Designing a nanobody against peptidyl-prolyl cis-trans isomerase C

The target is peptidyl-prolyl cis-trans isomerase C: MARATARHILVASEDKCNELKSAIEGGADFAQLAKDNSTCPSGRSGGDLGSFGPGQMVKEFDTVVFSAPVGVVQGPVKTQFGYHLLEVTSRQD

The starting nanobody, numbered sequentially rather than by an antibody scheme: QWQLVESGGGLVQAGGSLRLSCTASGFTLSYYVTAWYRQTAGNEREWVAFIDSDGGTGYAKSVKGRFTISRDNAKNTVYLQMNSLKPEDTAVYYCATALDTDFAKAEAHWGQGTPVTVSS

All structures and binding effects here are computational predictions, not experimental measurements.

1. What happens when the nanobody takes Asp52→Leu in CDR2 and Ala96→Val in CDR3? Result: Predicted binding is essentially unchanged, and neither mutation is kept. Leu52 still rests against target Pro41 but gives up the salt bridge to target Arg44. Val96 makes fuller contact with target Phe81, whose backbone loses its hydrogen bond to nanobody Tyr37. Gains and losses may cancel.

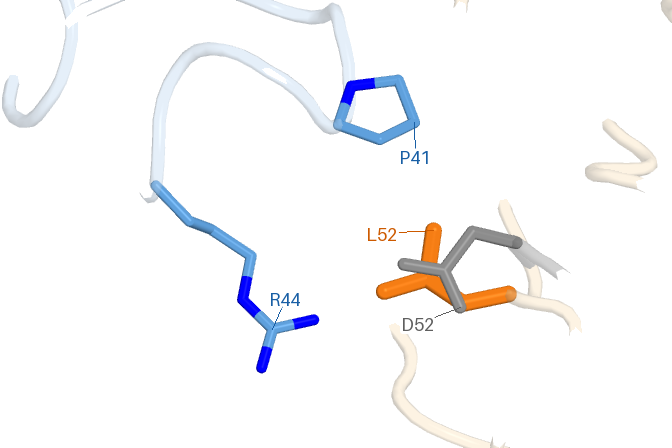
Asp52→Leu beside target Pro41 and Arg44, with the old side chain gray, the new one orange and target residues blue. Throughout, dashed lines are the polar contacts of just the one model drawn; only those that persist from model to model count as bonds in the text.

2. How does CDR3 respond to Phe103→Tyr with Ala106→Trp? Result: Predicted binding is reduced. Phe103 lies against target Cys40 and Phe81, while Ala106 grazes target Val58 and Phe81. The mutant cannot be placed reliably, so a poorly accommodated hydroxyl or bulky indole is only a guess.

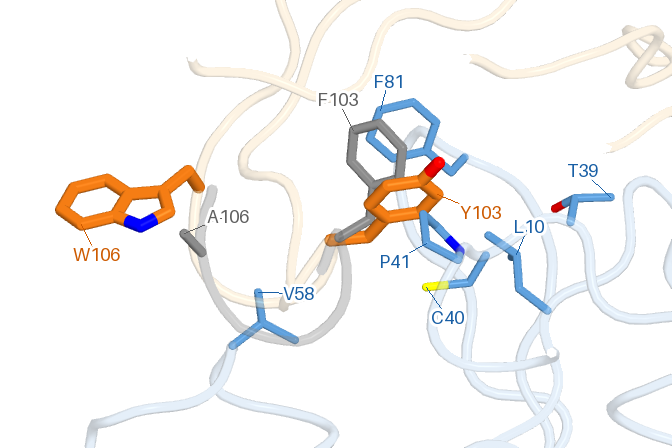
Phe103→Tyr and Ala106→Trp near target Cys40, Val58 and Phe81.

3. What about Gly56→Tyr in CDR2 with Asp102→Pro in CDR3? Result: The pair reduces predicted binding. Gly56 only brushes target Arg44, but Asp102 hydrogen-bonds to target His8 and Ser42. Proline lacks that carboxylate and could distort the loop, though there is no dependable structure to confirm it.

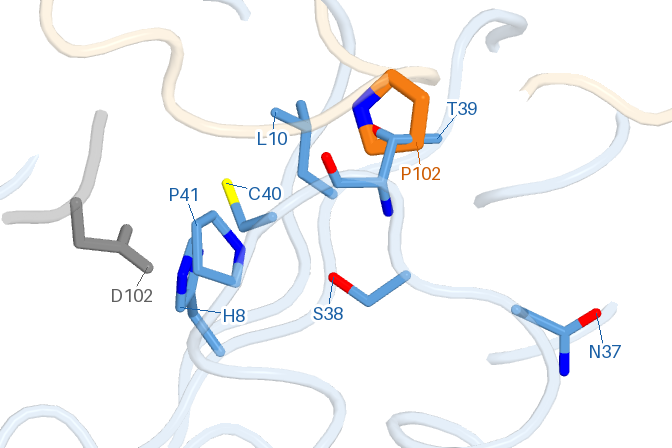
Asp102→Pro laid onto the parent's pose, near target His8, Cys40 and Pro41.

4. What follows from trimming CDR3 with Asp102→Gly and Lys105→Ser? Result: Predicted binding stays about level, and the parent sequence stands. Gly102 loses the hydrogen bonds to target His8 and Ser42, and Ser105 largely gives up contact with target Leu49 and Met57. These interactions appear dispensable, though nanobody Phe103 may compensate by reaching target Leu10.

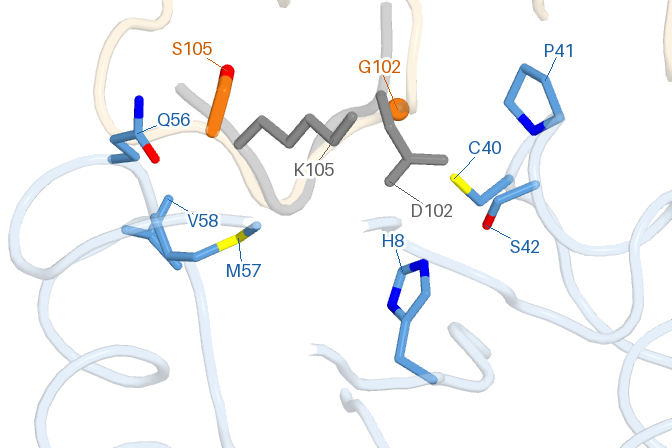
Asp102→Gly and Lys105→Ser with target His8, Ser42 and Met57.

5. What does Gly58→Lys do in CDR2? Result: Predicted binding is improved, and Lys58 enters the parent sequence. Glycine has no lasting target contact, whereas lysine hydrogen-bonds to the backbone of target Ser38. Its long side chain probably adds an anchor without sacrificing another.

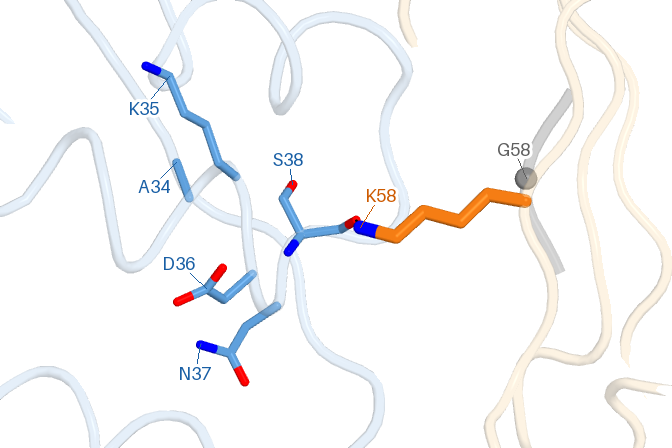
Gly58→Lys beside target Lys35, Asp36 and Ser38.

6. How does Ala98→Gln in CDR3 fare? Result: Predicted binding is greatly reduced. Alanine just touches target Phe81, and the mutant has no trustworthy placement. A longer, polar side chain may fit badly beside that ring.

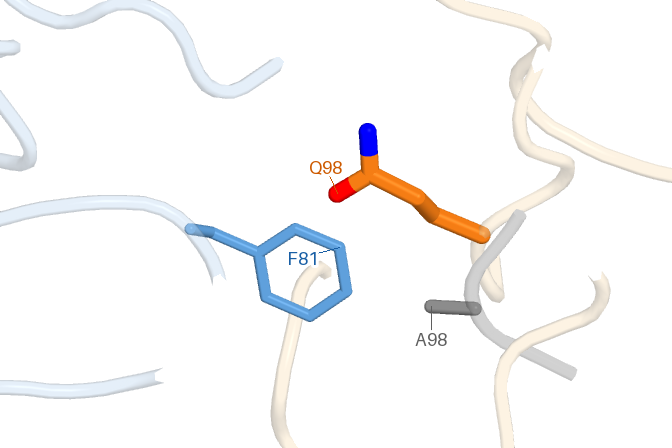
Ala98→Gln next to target Phe81.

7. What if Ala98→Val is paired with Gly56→Tyr? Result: Predicted binding barely moves, so neither is retained. Glancing contacts become fuller ones, Val98 with target Phe81 and Tyr56 with target Arg44, which also gains a salt bridge to nanobody Asp54. Extra contacts alone evidently do not ensure a gain.

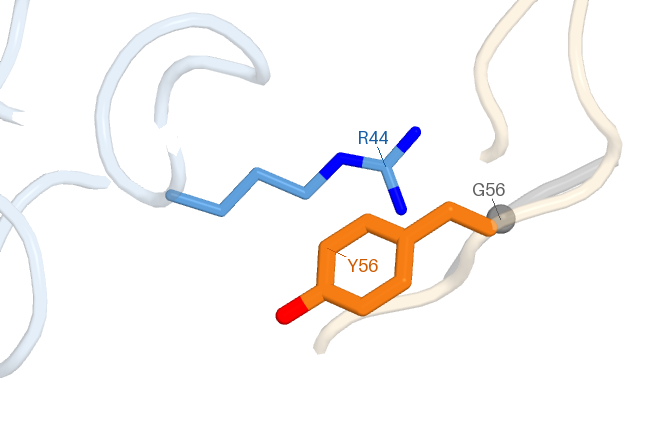
Gly56→Tyr beside target Arg44.

8. Does Lys105→Arg in CDR3 make a difference? Result: Predicted binding is about the same, and lysine stays. Both side chains lie against target Met57 and carry a positive charge. Arginine adds a hydrogen bond to the backbone of target Leu49, with no evident benefit.

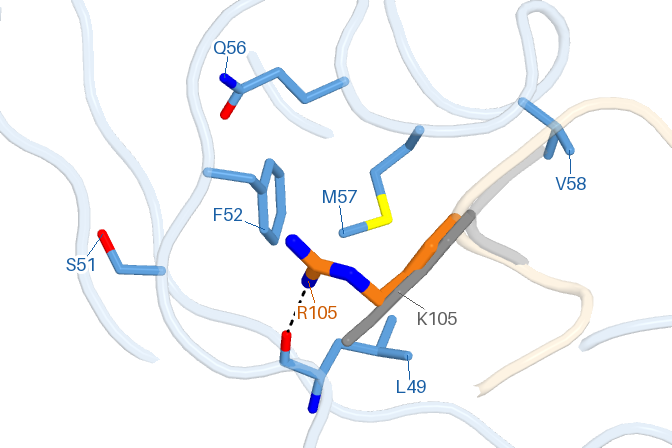
Lys105→Arg near target Leu49 and Met57.

9. What comes of enlarging a CDR2 ring through Phe50→Trp? Result: This design reduces predicted binding. Phenylalanine covers target Thr39, Cys40 and Pro41. Tryptophan trades packing against Thr39 for a hydrogen bond to its backbone and extends to target Arg44. The smaller ring may match this patch more closely.

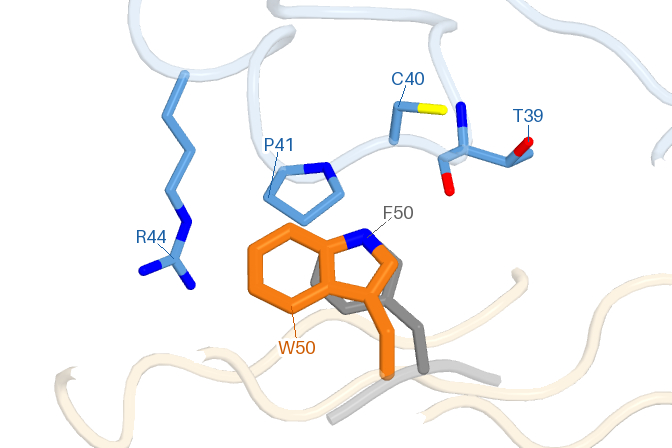
Phe50→Trp with target Thr39, Cys40, Pro41 and Arg44.

10. How do Asp102→Gln and Phe103→Gly act together? Result: Predicted binding is sharply reduced. No reliable complex emerges, but glycine removes the ring that meets target Leu10, Cys40 and Phe81. Since design 4 tolerates losing Asp102, the missing hydrophobic side chain at 103 is the likelier cause.

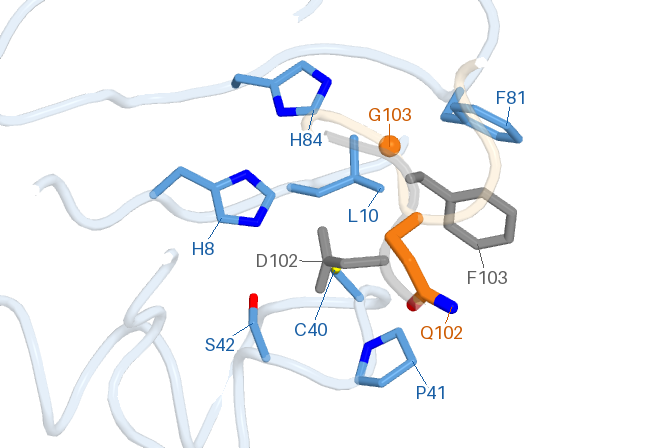
Asp102→Gln and Phe103→Gly among target His8, Leu10, Cys40 and Phe81.

11. What is the effect of Asp52→Met with Ala108→Lys in CDR3? Result: There is a large reduction in predicted binding. In the parent sequence, Asp52 contacts target Pro41 and Ala108 sits against target Phe81. A long, charged lysine could disrupt that nonpolar contact, but the mutant's placement is uncertain and either mutation may contribute.

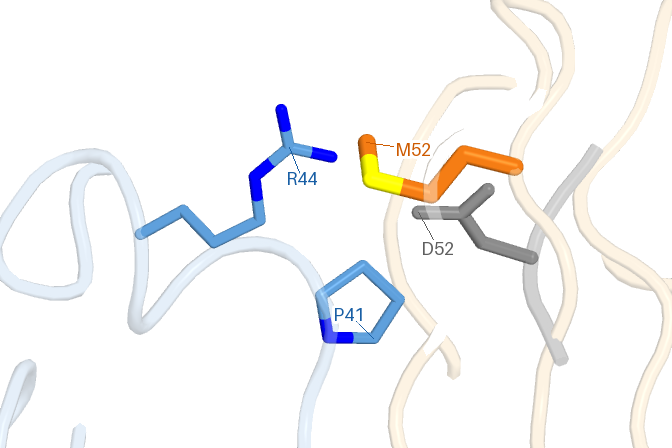
Asp52→Met near target Pro41 and Arg44.

12. Where do Phe50→Leu and Ala104→Val lead? Result: Predicted binding is strongly reduced. Ala104 in CDR3 nestles among target His8, Leu49 and Phe61, its backbone hydrogen-bonded to that of target Val58. Valine may crowd this site, and Leu50 may cover target Thr39 to Pro41 less well. Without a credible structure, both ideas remain tentative.

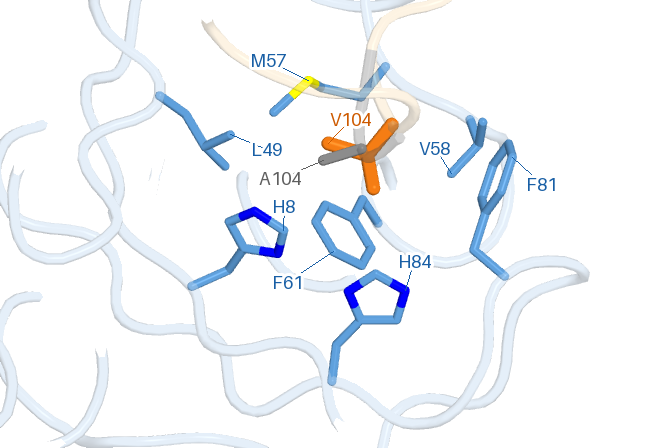
Ala104→Val among target His8, Leu49, Val58 and Phe61.

13. What if CDR2 carries Gly56→Tyr and Lys58→Arg? Result: Predicted binding is roughly unchanged, so the parent sequence stays. Arg58 extends hydrogen bonding from the backbone of target Ser38 to those of Lys35 and Asp36. Nanobody Tyr56 and Asp54 again engage target Arg44. These additions do not explain the flat outcome.

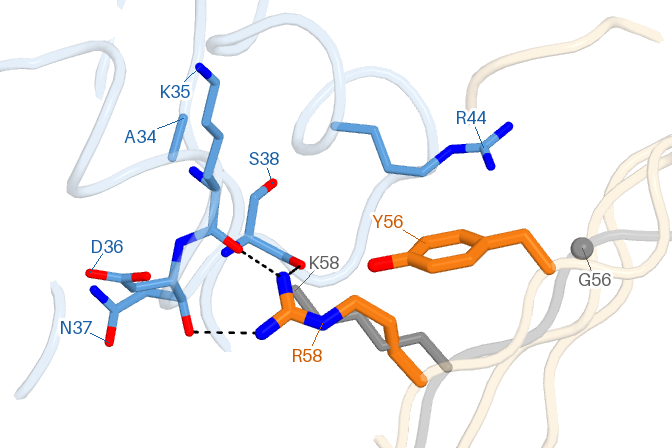
Lys58→Arg and Gly56→Tyr with target Lys35, Asp36, Ser38 and Arg44.

14. How does Gly56→Tyr fare with Thr101→Asn in CDR3? Result: Predicted binding is greatly improved, and both mutations are kept. Tyr56 lies against target Arg44, while Asn101 skims target Cys40, Pro41 and Ser42, where threonine skims only Pro41. CDR3 seems to resettle: Ala106 gains a backbone hydrogen bond with target Gln56, Asp102 loses its bond to the target Ser42 backbone, and Ala104 stops packing against target His8 and Leu49. Tyr56 brings no gain in earlier pairings, so Asn101 or the combination may be responsible.

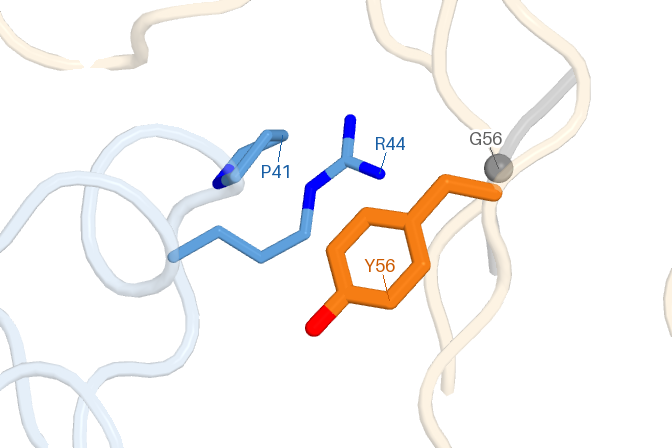
Gly56→Tyr beside target Pro41 and Arg44.

15. What does Tyr56→Asp do opposite target Arg44? Result: Predicted binding is reduced. Aspartate keeps contact with the arginine and adds a salt bridge. Tyrosine's broad face probably offers more here than a charge pair that must compete with water.

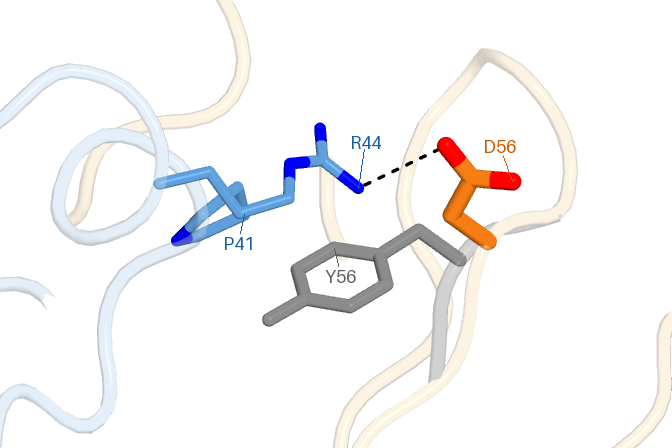
Tyr56→Asp beside target Pro41 and Arg44.

16. What happens with Ala98→Ile plus Lys105→Arg? Result: Together they greatly reduce predicted binding. Arg105 again bonds to the target Leu49 backbone. Ile98 newly presses on target Phe81, while nanobody Tyr37 loses both packing and its hydrogen bond there. Arg105 alone is neutral in design 8, suggesting that isoleucine, larger than the tolerated valine, crowds this contact.

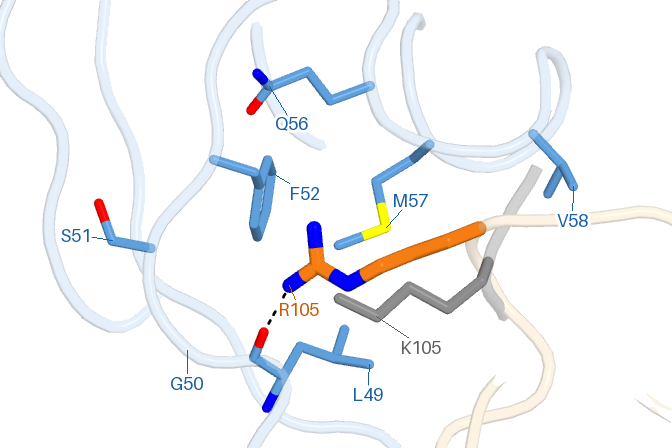
Lys105→Arg near target Leu49, Gln56 and Met57.

17. How do Tyr32→Arg in CDR1 and Phe103→Leu play out? Result: Predicted binding is improved, and both join the parent sequence. Neither residue at 32 contacts the target steadily. Leu103 preserves packing with target Leu10, Cys40 and Phe81, so an aromatic ring seems unnecessary. Nanobody Asp102 loses its contacts with target His8, Cys40 and Ser42. The contacts leave the gain unexplained, and neither mutation can be credited alone.

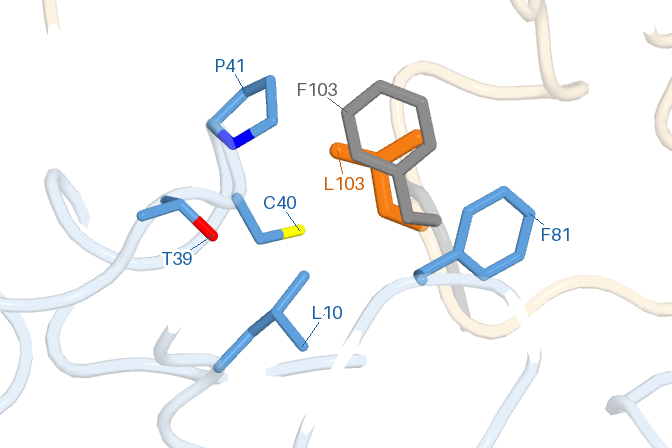
Phe103→Leu among target Leu10, Cys40 and Phe81.

18. What does removing a charge through Lys105→Met do? Result: Predicted binding is reduced by a wide margin. Both side chains rest on target Met57. Nanobody Asp102 regains its former contacts, while Tyr56 loses contact with target Pro41. This hardly explains the drop, nor does charge alone, since design 4 tolerates serine here.

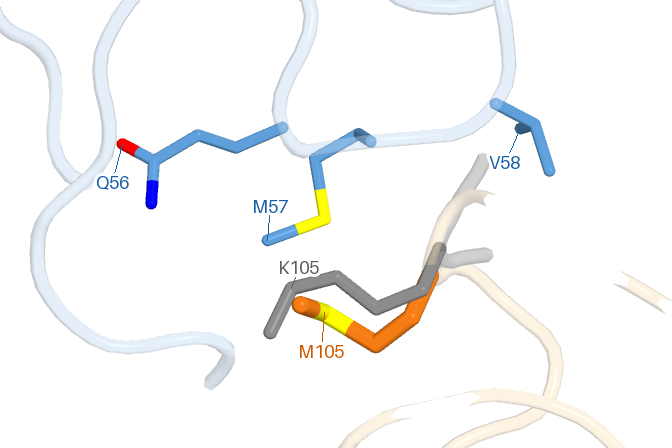
Lys105→Met beside target Gln56, Met57 and Val58.

Design 17 is best overall, with predicted binding greatly improved over the start. It carries Tyr32→Arg, Gly56→Tyr, Gly58→Lys, Thr101→Asn and Phe103→Leu.

Its sequence is: QWQLVESGGGLVQAGGSLRLSCTASGFTLSYRVTAWYRQTAGNEREWVAFIDSDGYTKYAKSVKGRFTISRDNAKNTVYLQMNSLKPEDTAVYYCATALDNDLAKAEAHWGQGTPVTVSS

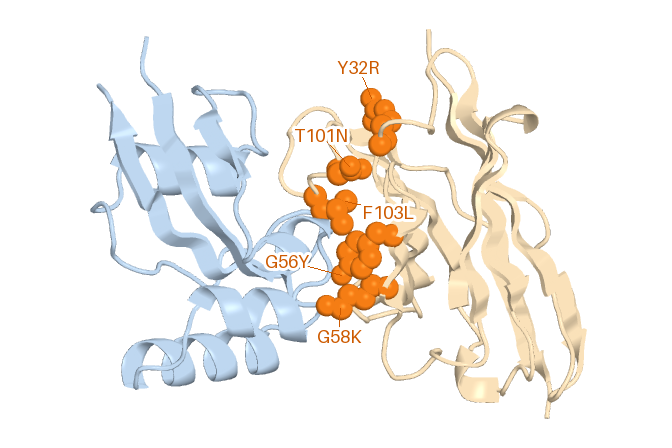
The final complex, with the target pale blue, the nanobody pale orange and side chains that differ from the start as orange spheres.

The predictions favor a binder that covers two target patches. Target Phe81 is surrounded by the nanobody's aromatic framework residues Tyr37 and Trp110, hydrophobic Leu103 and small Ala108. The target stretch from Thr39 to Pro41 meets nonpolar Val33, Trp47 and Phe50 of the nanobody. Nearby, the predictions favor a long hydrogen-bond donor at nanobody position 58 for the target Ser38 backbone, and tyrosine at 56 against target Arg44, in combination with Asn101. Nanobody Asp52 and Asp54 pair with that arginine, while Ala104 and Ala106 bond through their backbones to target Val58 and Gln56.

On the nanobody, the predictions disfavor tryptophan at 50, aspartate at 56, methionine at 105 and, apparently, side chains larger than valine at 98. Paired mutations also caution, less conclusively, against proline at 102, glycine at 103 and added bulk at 104, 106 or 108. Throughout, an extra hydrogen bond or salt bridge is no guarantee of improved predicted binding, especially when existing packing is disturbed.